Fitting an antibody Fv to acylphosphatase

This site posed a mixed chemical problem: its strands displayed arginines beside hydrophobic side chains, while a glycine-rich loop offered mainly backbone, whose polar groups need partners once water is displaced. The target was an acylphosphatase from the Terrabacteria group. All structures and outcomes here were computed predictions, untested by experiment.

Target sequence: MTETPQRLTAWVHGRVQGVGFRWWTRARALELGLVGHATNHVDGRVLVIAEGERAALERLLELLRSPGTPGEVNLVVDSWEPARGGLNGFVER

Starting Fv: VH: QITLKESGPTLVKPTQTLTLTCTVSGFSLTKYNVHWIRQPPGKALEWLGVITDYGNKDYNAAFMSRLTITKDNSKNQVVLTMNNMDPVDTATYYCARGYQGDDDDAYWGQGTLVTVSS VL: DIQMTQSPSSLSASVGDRVTITCKASQDIIIELAWYQQKPGKAPKLLIYDGRFRATGVPDRFSGSGYGTDFTFTISSLQPEDIATYFCQQYRKYPYTFGQGTKLEIK

The two are predicted to dock like this:
Amino acid sequence: MTETPQRLTAWVHGRVQGVGFRWWTRARALELGLVGHATNHVDGRVLVIAEGERAALERLLELLRSPGTPGEVNLVVDSWEPARGGLNGFVER
Amino acid sequence: QITLKESGPTLVKPTQTLTLTCTVSGFSLTKYNVHWIRQPPGKALEWLGVITDYGNKDYNAAFMSRLTITKDNSKNQVVLTMNNMDPVDTATYYCARGYQGDDDDAYWGQGTLVTVSS
Amino acid sequence: DIQMTQSPSSLSASVGDRVTITCKASQDIIIELAWYQQKPGKAPKLLIYDGRFRATGVPDRFSGSGYGTDFTFTISSLQPEDIATYFCQQYRKYPYTFGQGTKLEIK
Repeated sequence: MTETPQRLTAWVHGRVQGVGFRWWTRARALELGLVGHATNHVDGRVLVIAEGERAALERLLELLRSPGTPGEVNLVVDSWEPARGGLNGFVER
Repeated sequence: QITLKESGPTLVKPTQTLTLTCTVSGFSLTKYNVHWIRQPPGKALEWLGVITDYGNKDYNAAFMSRLTITKDNSKNQVVLTMNNMDPVDTATYYCARGYQGDDDDAYWGQGTLVTVSS
Repeated sequence: DIQMTQSPSSLSASVGDRVTITCKASQDIIIELAWYQQKPGKAPKLLIYDGRFRATGVPDRFSGSGYGTDFTFTISSLQPEDIATYFCQQYRKYPYTFGQGTKLEIK
């Protein structure tokens, strides 16, 4: 029995552009079976949109906040909503 | 090649039910959402609703009392049913995939003009 | 619902001019905004998604910028084939909503 898929919107603050963070995030998301993207924002943040099972999304969020990230993550601001569906793969942008 | 095509009646009388079929090719309805959007002549586009890859549905509240969207994954068909048509519902009706930024391109049907008139 | 306020409603410019169209959302839509081109009798064609990324095959003269509530679409050097109506569309929240459009004409 799968739970209703969720959508995580996470704004990642810190030294997170140009350090392999989006690549790393994609790798973790794919390992967790998640779809979505990690996108550089013009102000230096990275926007992470991910959809999938709630437990997998919570694991991704833990990883984004962990000391194991490339660069240095200072803050992750998360929000949640039901998944919209229709996404395929996980891409860096 | 990804395509979507709307088919159904082009003339409907007031109070009648409109049924439009979107036939898709080049992708699976189990992996992509399909939306219905309409455009009254000379006016802005109006989103009607979506059926997701999982079969969940969301409708614009303005239409939800008379709107149903269903699909048959094996037939590659998405069906719009709108009850109690009125002349103000005269519009070109489109089905579409990918226009919400879940792909790096969007795929729309050519649209079908539905005129609601006595 | 999130209202999209687009301006101007119409625009007349010469070939080679820089054209700018704006959309303002009534609520924060982050980056979830598309710009479409629509020619008479045709379905909309996606030009820009997520505020700034060009769709497949879209020429470099089309660009987008902005985030949050204020978004800008630019044609850097207007071409004759760019005569069309241009719409913004938000996809942050259902119901998805569209700007009223900007009709672009060539002098």

Numbering is sequential along each chain, not by an antibody scheme. Binder residues are marked VH or VL, and unmarked residues are the target's.

At the start, VH held the loop from Arg84 to Asn88. On the strands, VL Ile30 and VL Ile31 covered Leu47, and VL Asp50 paired with Arg93. VL Glu32 bridged Arg7 and Arg84.

The first design, VH p.Gly101Ser + VL p.Asp50His, showed far poorer predicted binding than the start. VH Gly101 had grazed Arg93, and VL Asp50 had formed a salt bridge with it. Losing that charge pair was a plausible cause, but the variant could not be placed reliably.

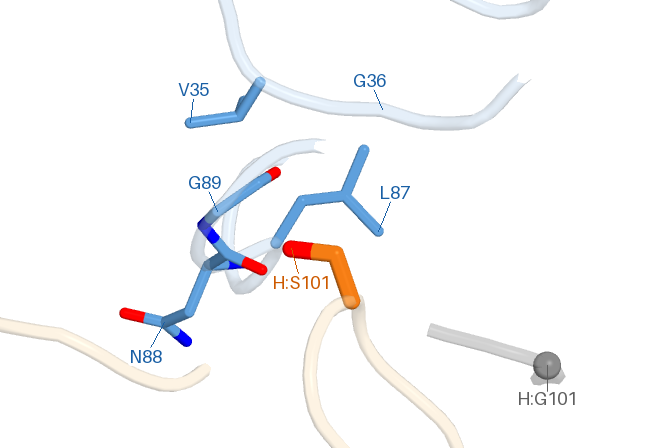
VH p.Gly101Ser is laid onto the earlier pose, with the old residue gray, the new one orange, and target residues including Gly36, Leu87 and Asn88 blue. Dashes in these pictures mark polar contacts in a single prediction; the text counts only contacts that most of the models share.

For VH p.Asp102Phe + VL p.Ile30His, the prediction was weaker binding than the start. VH Asp102 had rested against Leu87, and VL Ile30 against Trp11 and Leu47. Polar histidine may have suited that hydrophobic patch poorly, though no dependable pose emerged to show it.

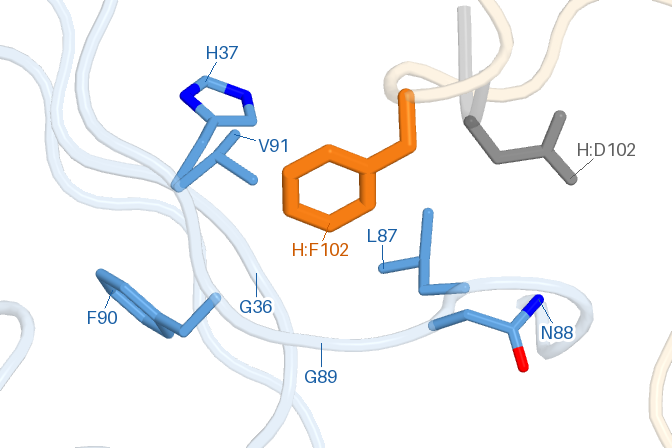
VH p.Asp102Phe is shown near Gly36, Leu87 and Val91.

The VL p.Ile29Val + VL p.Arg92Gln design was a better predicted binder than the start and became the best design so far. VL Arg92 had paired with Glu81 but sat close to the positive Arg7 and Arg84, whereas glutamine only brushed Glu81 and Arg84. Relief of repulsion may have outweighed the lost salt bridge. VL residue 29 made no steady contact in either form, although an indirect contribution remained possible.

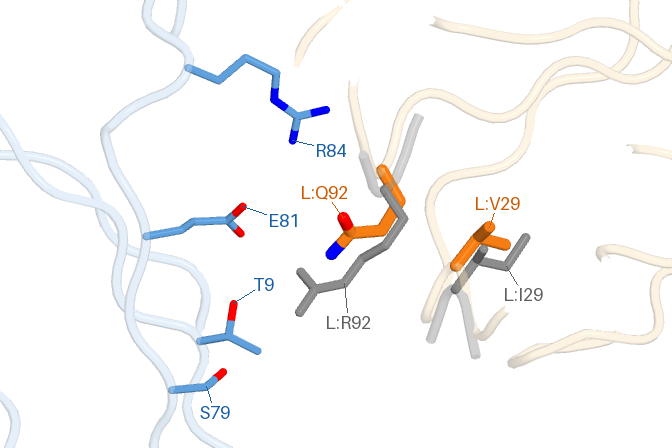
VL p.Arg92Gln and VL p.Ile29Val are shown with Thr9, Glu81 and Arg84.

With VH p.Gln100Thr + VL p.Ile31Leu, the modelled complex weakened greatly. The original residues had lain against Gly86 and Leu47, respectively, and the variant's position was uncertain. Leucine keeps isoleucine's hydrophobicity but branches differently, so shape may have mattered, as may the VH change.

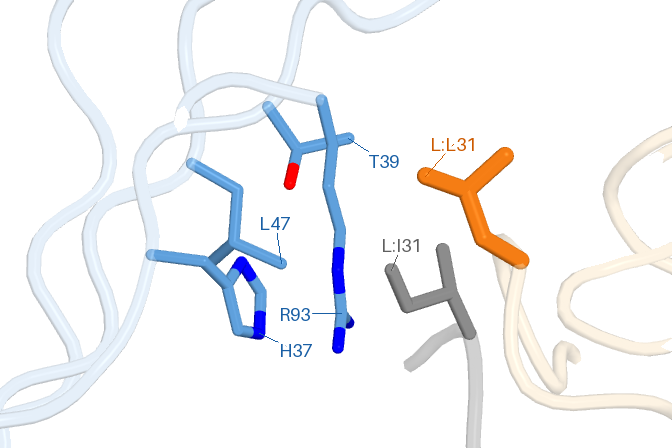
VL p.Ile31Leu is shown near Thr39 and Leu47.

Against the best design so far, VH p.Tyr54Asn + VL p.Ala55Gln kept predicted affinity near baseline and was not retained. VH Tyr54 had touched Gly85 and hydrogen-bonded to the Ala83 backbone. Asparagine made no lasting contact, nor did either residue at VL position 55, suggesting that the tyrosine contributed little at this stage.

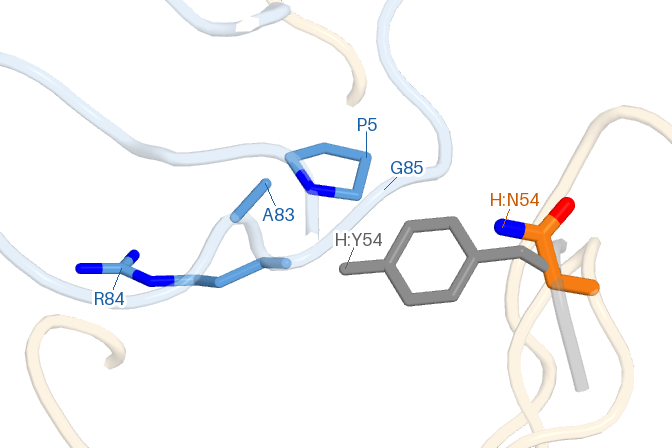
VH p.Tyr54Asn is shown with Pro5, Ala83 and Gly85.

Next, VL p.Ile30Phe + VL p.Asp50Phe sharply weakened predicted affinity. Bulky rings replaced both the isoleucine against Trp11 and Leu47 and the aspartate paired with Arg93, and no reliable binding mode remained. Crowding, loss of the salt bridge, or both could have been responsible.

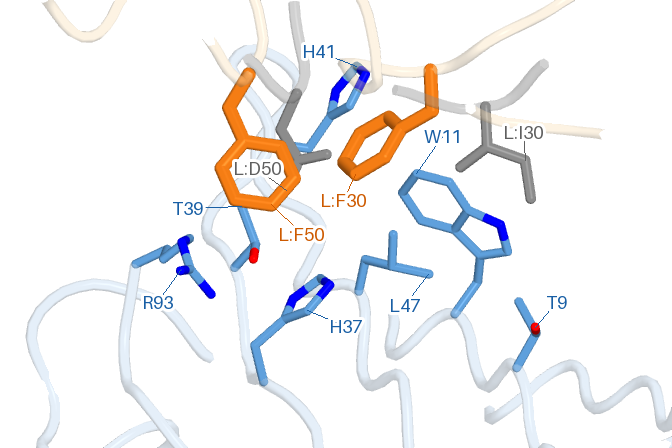
VL p.Ile30Phe and VL p.Asp50Phe are shown with Trp11, Leu47 and Arg93.

The VH p.Tyr54Met + VH p.Asp102Tyr design showed essentially unchanged predicted binding and was set aside. VH Tyr102 kept the aspartate's hydrogen bond to the Asn88 backbone and spread across Leu87, Gly89 and Val91. However, VH Met54 found no steady partner, and VL Glu32 lost its salt bridge to Arg84, so gains and losses may have cancelled.

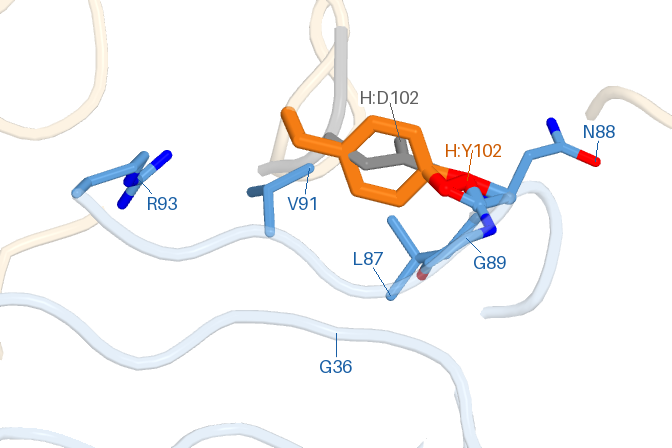
VH p.Asp102Tyr is shown with Leu87, Asn88, Gly89 and Val91.

For VL p.Arg52Asn alone, the prediction was weaker binding. Arginine had hydrogen-bonded to the Asn40 backbone, whereas asparagine made no persistent contact. An amide can also donate hydrogen bonds, but this one was probably too short to reach.

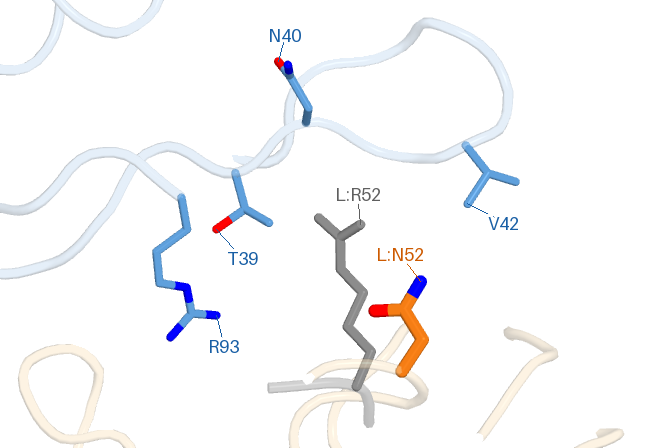
VL p.Arg52Asn is shown near Thr39, Asn40 and Val42.

The VH p.Asp102Thr design was a far better predicted binder and became the best design so far. Threonine preserved the contact and backbone hydrogen bond with Asn88 while also nestling against Gly36 and Leu87. Nearby, VH Gln100 gained a hydrogen bond to the Gly85 backbone. A compact, neutral side chain bearing both hydroxyl and methyl groups probably fitted here without the cost of stripping water from a charge.

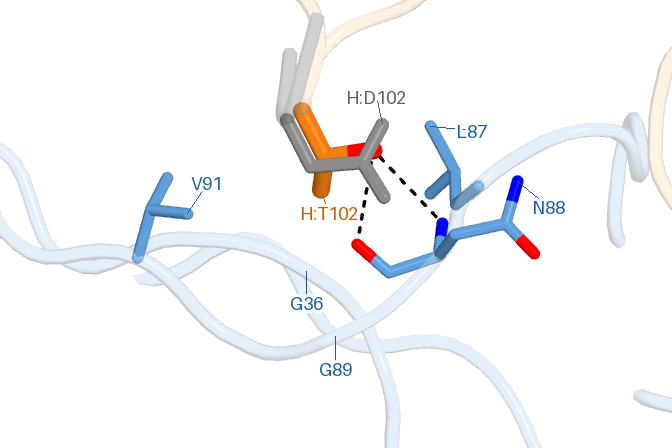
VH p.Asp102Thr is shown with Gly36, Leu87 and Asn88.

Owing to VH p.Tyr32Ser + VH p.Thr102Glu, the modelled complex weakened. Serine gave up the tyrosine's contact with Asn88, and glutamate only skimmed Gly86 and Leu87. Hydrogen bonds from VH Lys31 to Asn88, VH Asn33 to Gly86 and VH Tyr99 to Arg93 also disappeared, suggesting a wider loosening.

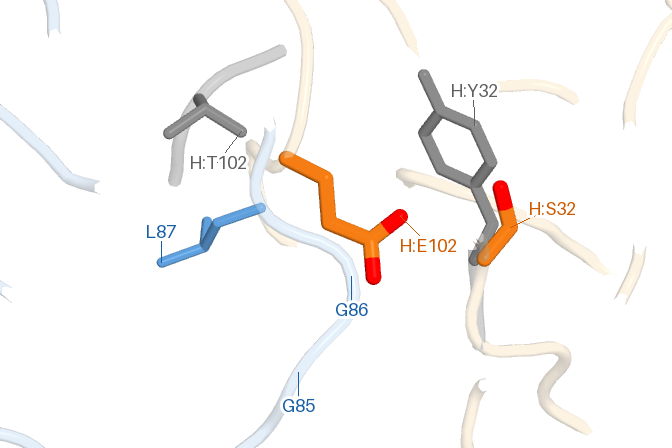
VH p.Thr102Glu and VH p.Tyr32Ser are shown near Gly85, Gly86 and Leu87, with the old binder laid onto the new pose.

Against the best design so far, VH p.Tyr99Trp + VL p.Gln92Asp lowered predicted affinity greatly. Tryptophan leaned on Arg93 without the tyrosine's hydrogen bond, and VH Gln100 lost its bond to Gly85. VL residue 92 still bonded to Arg84 through its own backbone, but its new negative charge may have been unwelcome near Glu81.

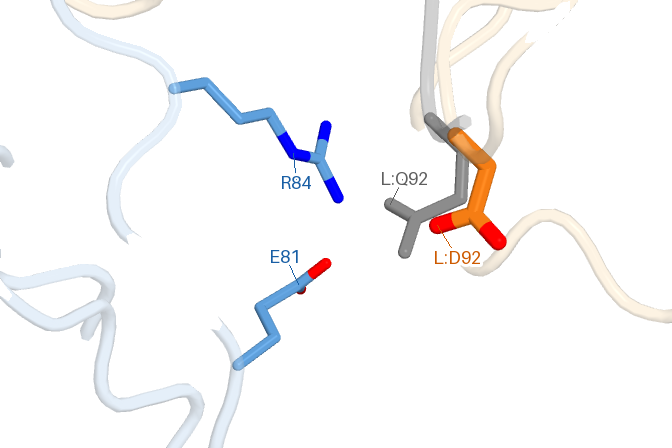
VL p.Gln92Asp is shown with Glu81 and Arg84.

Next, VH p.Tyr32Phe + VH p.Thr102Gln sharply weakened predicted affinity. Phenylalanine scarcely reached Gly86 and Asn88, and VH Gln100 again lost its bond to Gly85. Yet VH Gln102 hydrogen-bonded to the backbones of Gly36, Asn88 and Gly89, so the contacts did not readily explain so large a drop.

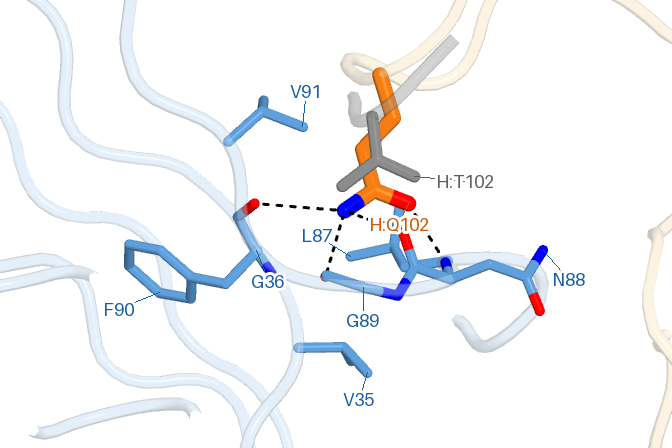
VH p.Thr102Gln is shown with Gly36, Leu87, Asn88 and Gly89.

The VH p.Asp53Thr + VH p.Gln100Glu design showed better predicted binding and became the best design so far. VH Thr53 maintained the hydrogen bond to the Gly86 backbone, while VH Glu100 exchanged glutamine's bond to Gly85 for contact with Gly86. VH Tyr54 settled against Ala83, Arg84 and Gly85, although VH Thr102 eased away from Asn88. A closer fit along the loop may have helped, but neither substitution could be credited alone.

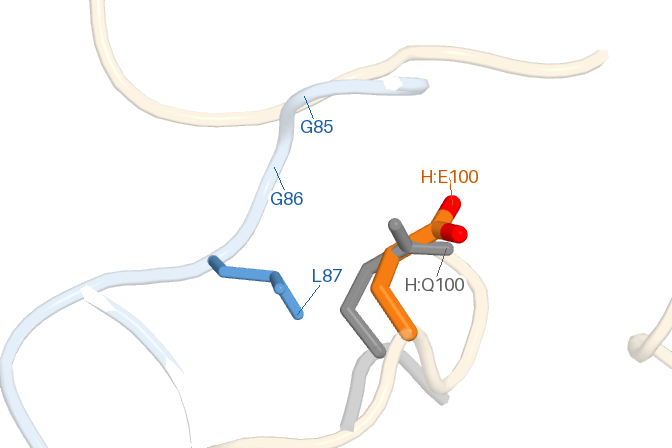
VH p.Gln100Glu is shown with Gly85, Gly86 and Leu87.

For VH p.Asn33Tyr + VL p.Phe53Asp, the prediction was far weaker binding. VH Asn33 had hydrogen-bonded along the backbone from Arg84 to Gly86, and VL Phe53 had covered Thr39 and Arg93. The variant gave no trustworthy pose, but tyrosine was plausibly too bulky for the first role and aspartate too small and polar for the second.

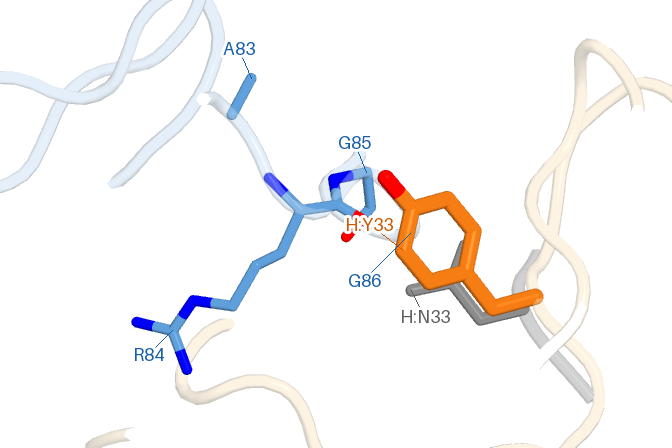
VH p.Asn33Tyr is laid onto the earlier pose beside Arg84, Gly85 and Gly86.

The VH p.Tyr54Asn + VH p.Thr102Glu design was a far worse predicted binder than the best design so far. Asparagine abandoned the tyrosine's contacts with Pro5 and Ala83 through Gly85. Glutamate bonded to Asn88, but VH Asn33 and VH Glu100 lost their hold on Gly86, and VH Asp103 its bond to Arg93. Removing the tyrosine had been tolerated earlier, so either it now mattered more or the glutamate caused much of the loss.

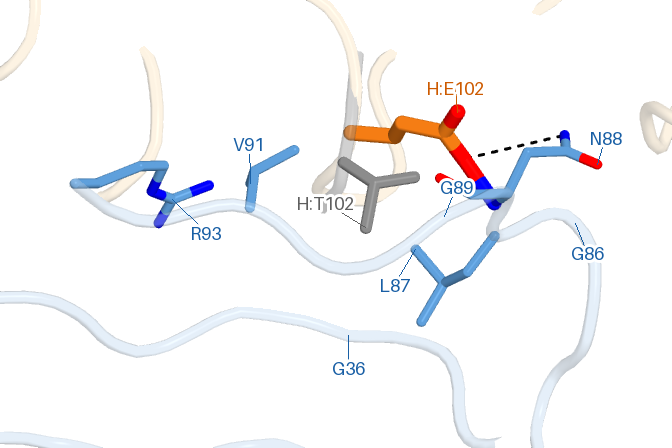
VH p.Thr102Glu is shown with Gly36, Leu87, Asn88 and Arg93.

With VH p.Glu100Asp + VL p.Tyr49Phe, the modelled complex stayed about as strong, and the pair was not kept. The shorter acid only brushed the loop, while phenylalanine still lay against Arg93, suggesting that the hydroxyl was dispensable. The VH Thr102 backbone gained a bond to Arg93 as VH Tyr54 lost contact with Arg84.

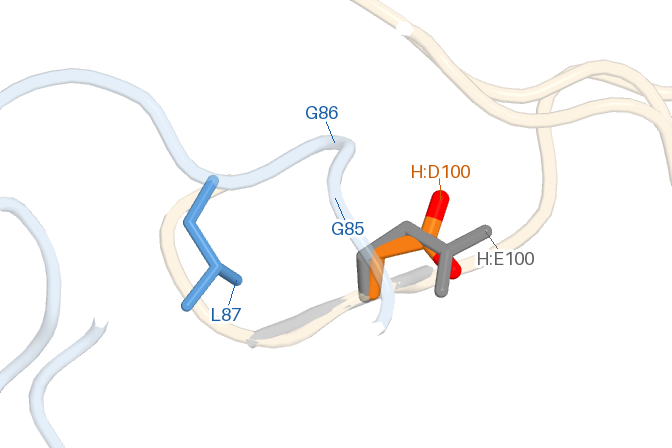
VH p.Glu100Asp is shown with Gly85, Gly86 and Leu87.

Against the best design so far, VH p.Lys31Asp + VL p.Tyr94Ala kept predicted affinity near baseline and was not adopted. VH residue 31 bonded to Asn88 through its own backbone, which probably explained why charge reversal was tolerated. Alanine lost the tyrosine's contact with Arg84, and several other contacts shifted, with little net effect.

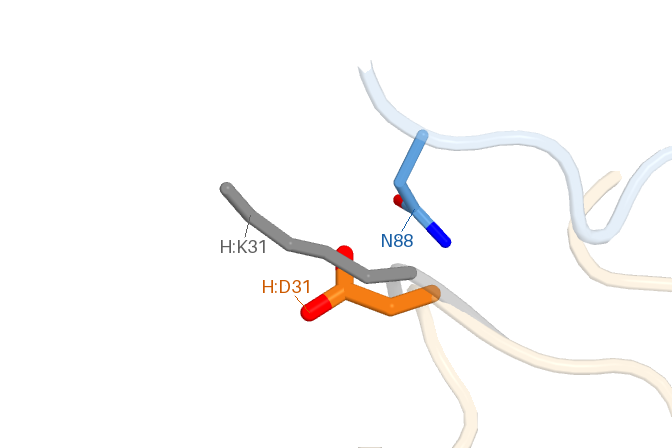
VH p.Lys31Asp is shown beside Asn88.

The best design overall carried VH p.Asp53Thr + VH p.Gln100Glu + VH p.Asp102Thr + VL p.Ile29Val + VL p.Arg92Gln. It was predicted to bind far better than the start, with a confidently modelled interface.

Final Fv: VH: QITLKESGPTLVKPTQTLTLTCTVSGFSLTKYNVHWIRQPPGKALEWLGVITTYGNKDYNAAFMSRLTITKDNSKNQVVLTMNNMDPVDTATYYCARGYEGTDDDAYWGQGTLVTVSS VL: DIQMTQSPSSLSASVGDRVTITCKASQDVIIELAWYQQKPGKAPKLLIYDGRFRATGVPDRFSGSGYGTDFTFTISSLQPEDIATYFCQQYQKYPYTFGQGTKLEIK

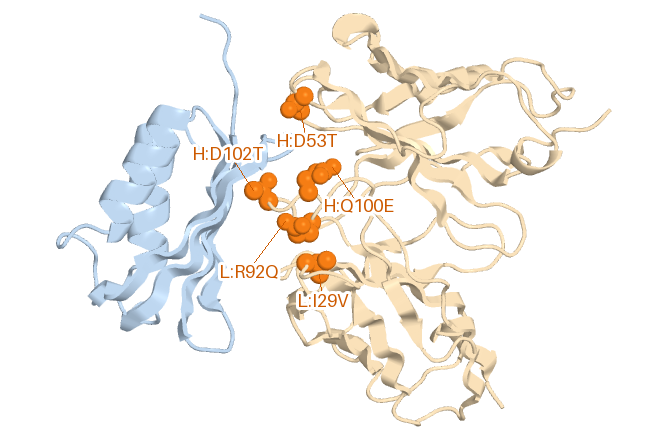
The final complex is shown with the target pale blue, the binder pale orange, and side chains that differ from the start as orange spheres.

On the target's loop, the predictions favored compact polar side chains that bond to backbone: VH Asn33, VH Thr53 and, most clearly, VH Thr102, the only improvement isolated by a single substitution. VH Tyr32, VH Tyr54 and VH Glu100 supplied the surrounding contact. On the strands, they favored isoleucines at VL positions 30 and 31 over Leu47, and a long hydrogen-bond donor at VL position 52 to reach Asn40. Around the arginines, the preferred design kept VL Asp50, VL Phe53 and VH Tyr99 at Arg93, VL Glu32 at Arg7 and Arg84, and a neutral residue at VL position 92.

The predictions argued against shortening VL Arg52 and, less certainly because the substitutions came in pairs, against glutamate or glutamine at VH position 102, bulk at VH position 33, replacing either isoleucine, or removing the acid at VL position 50. VH position 31 and VL positions 49, 55 and 94 appeared more forgiving.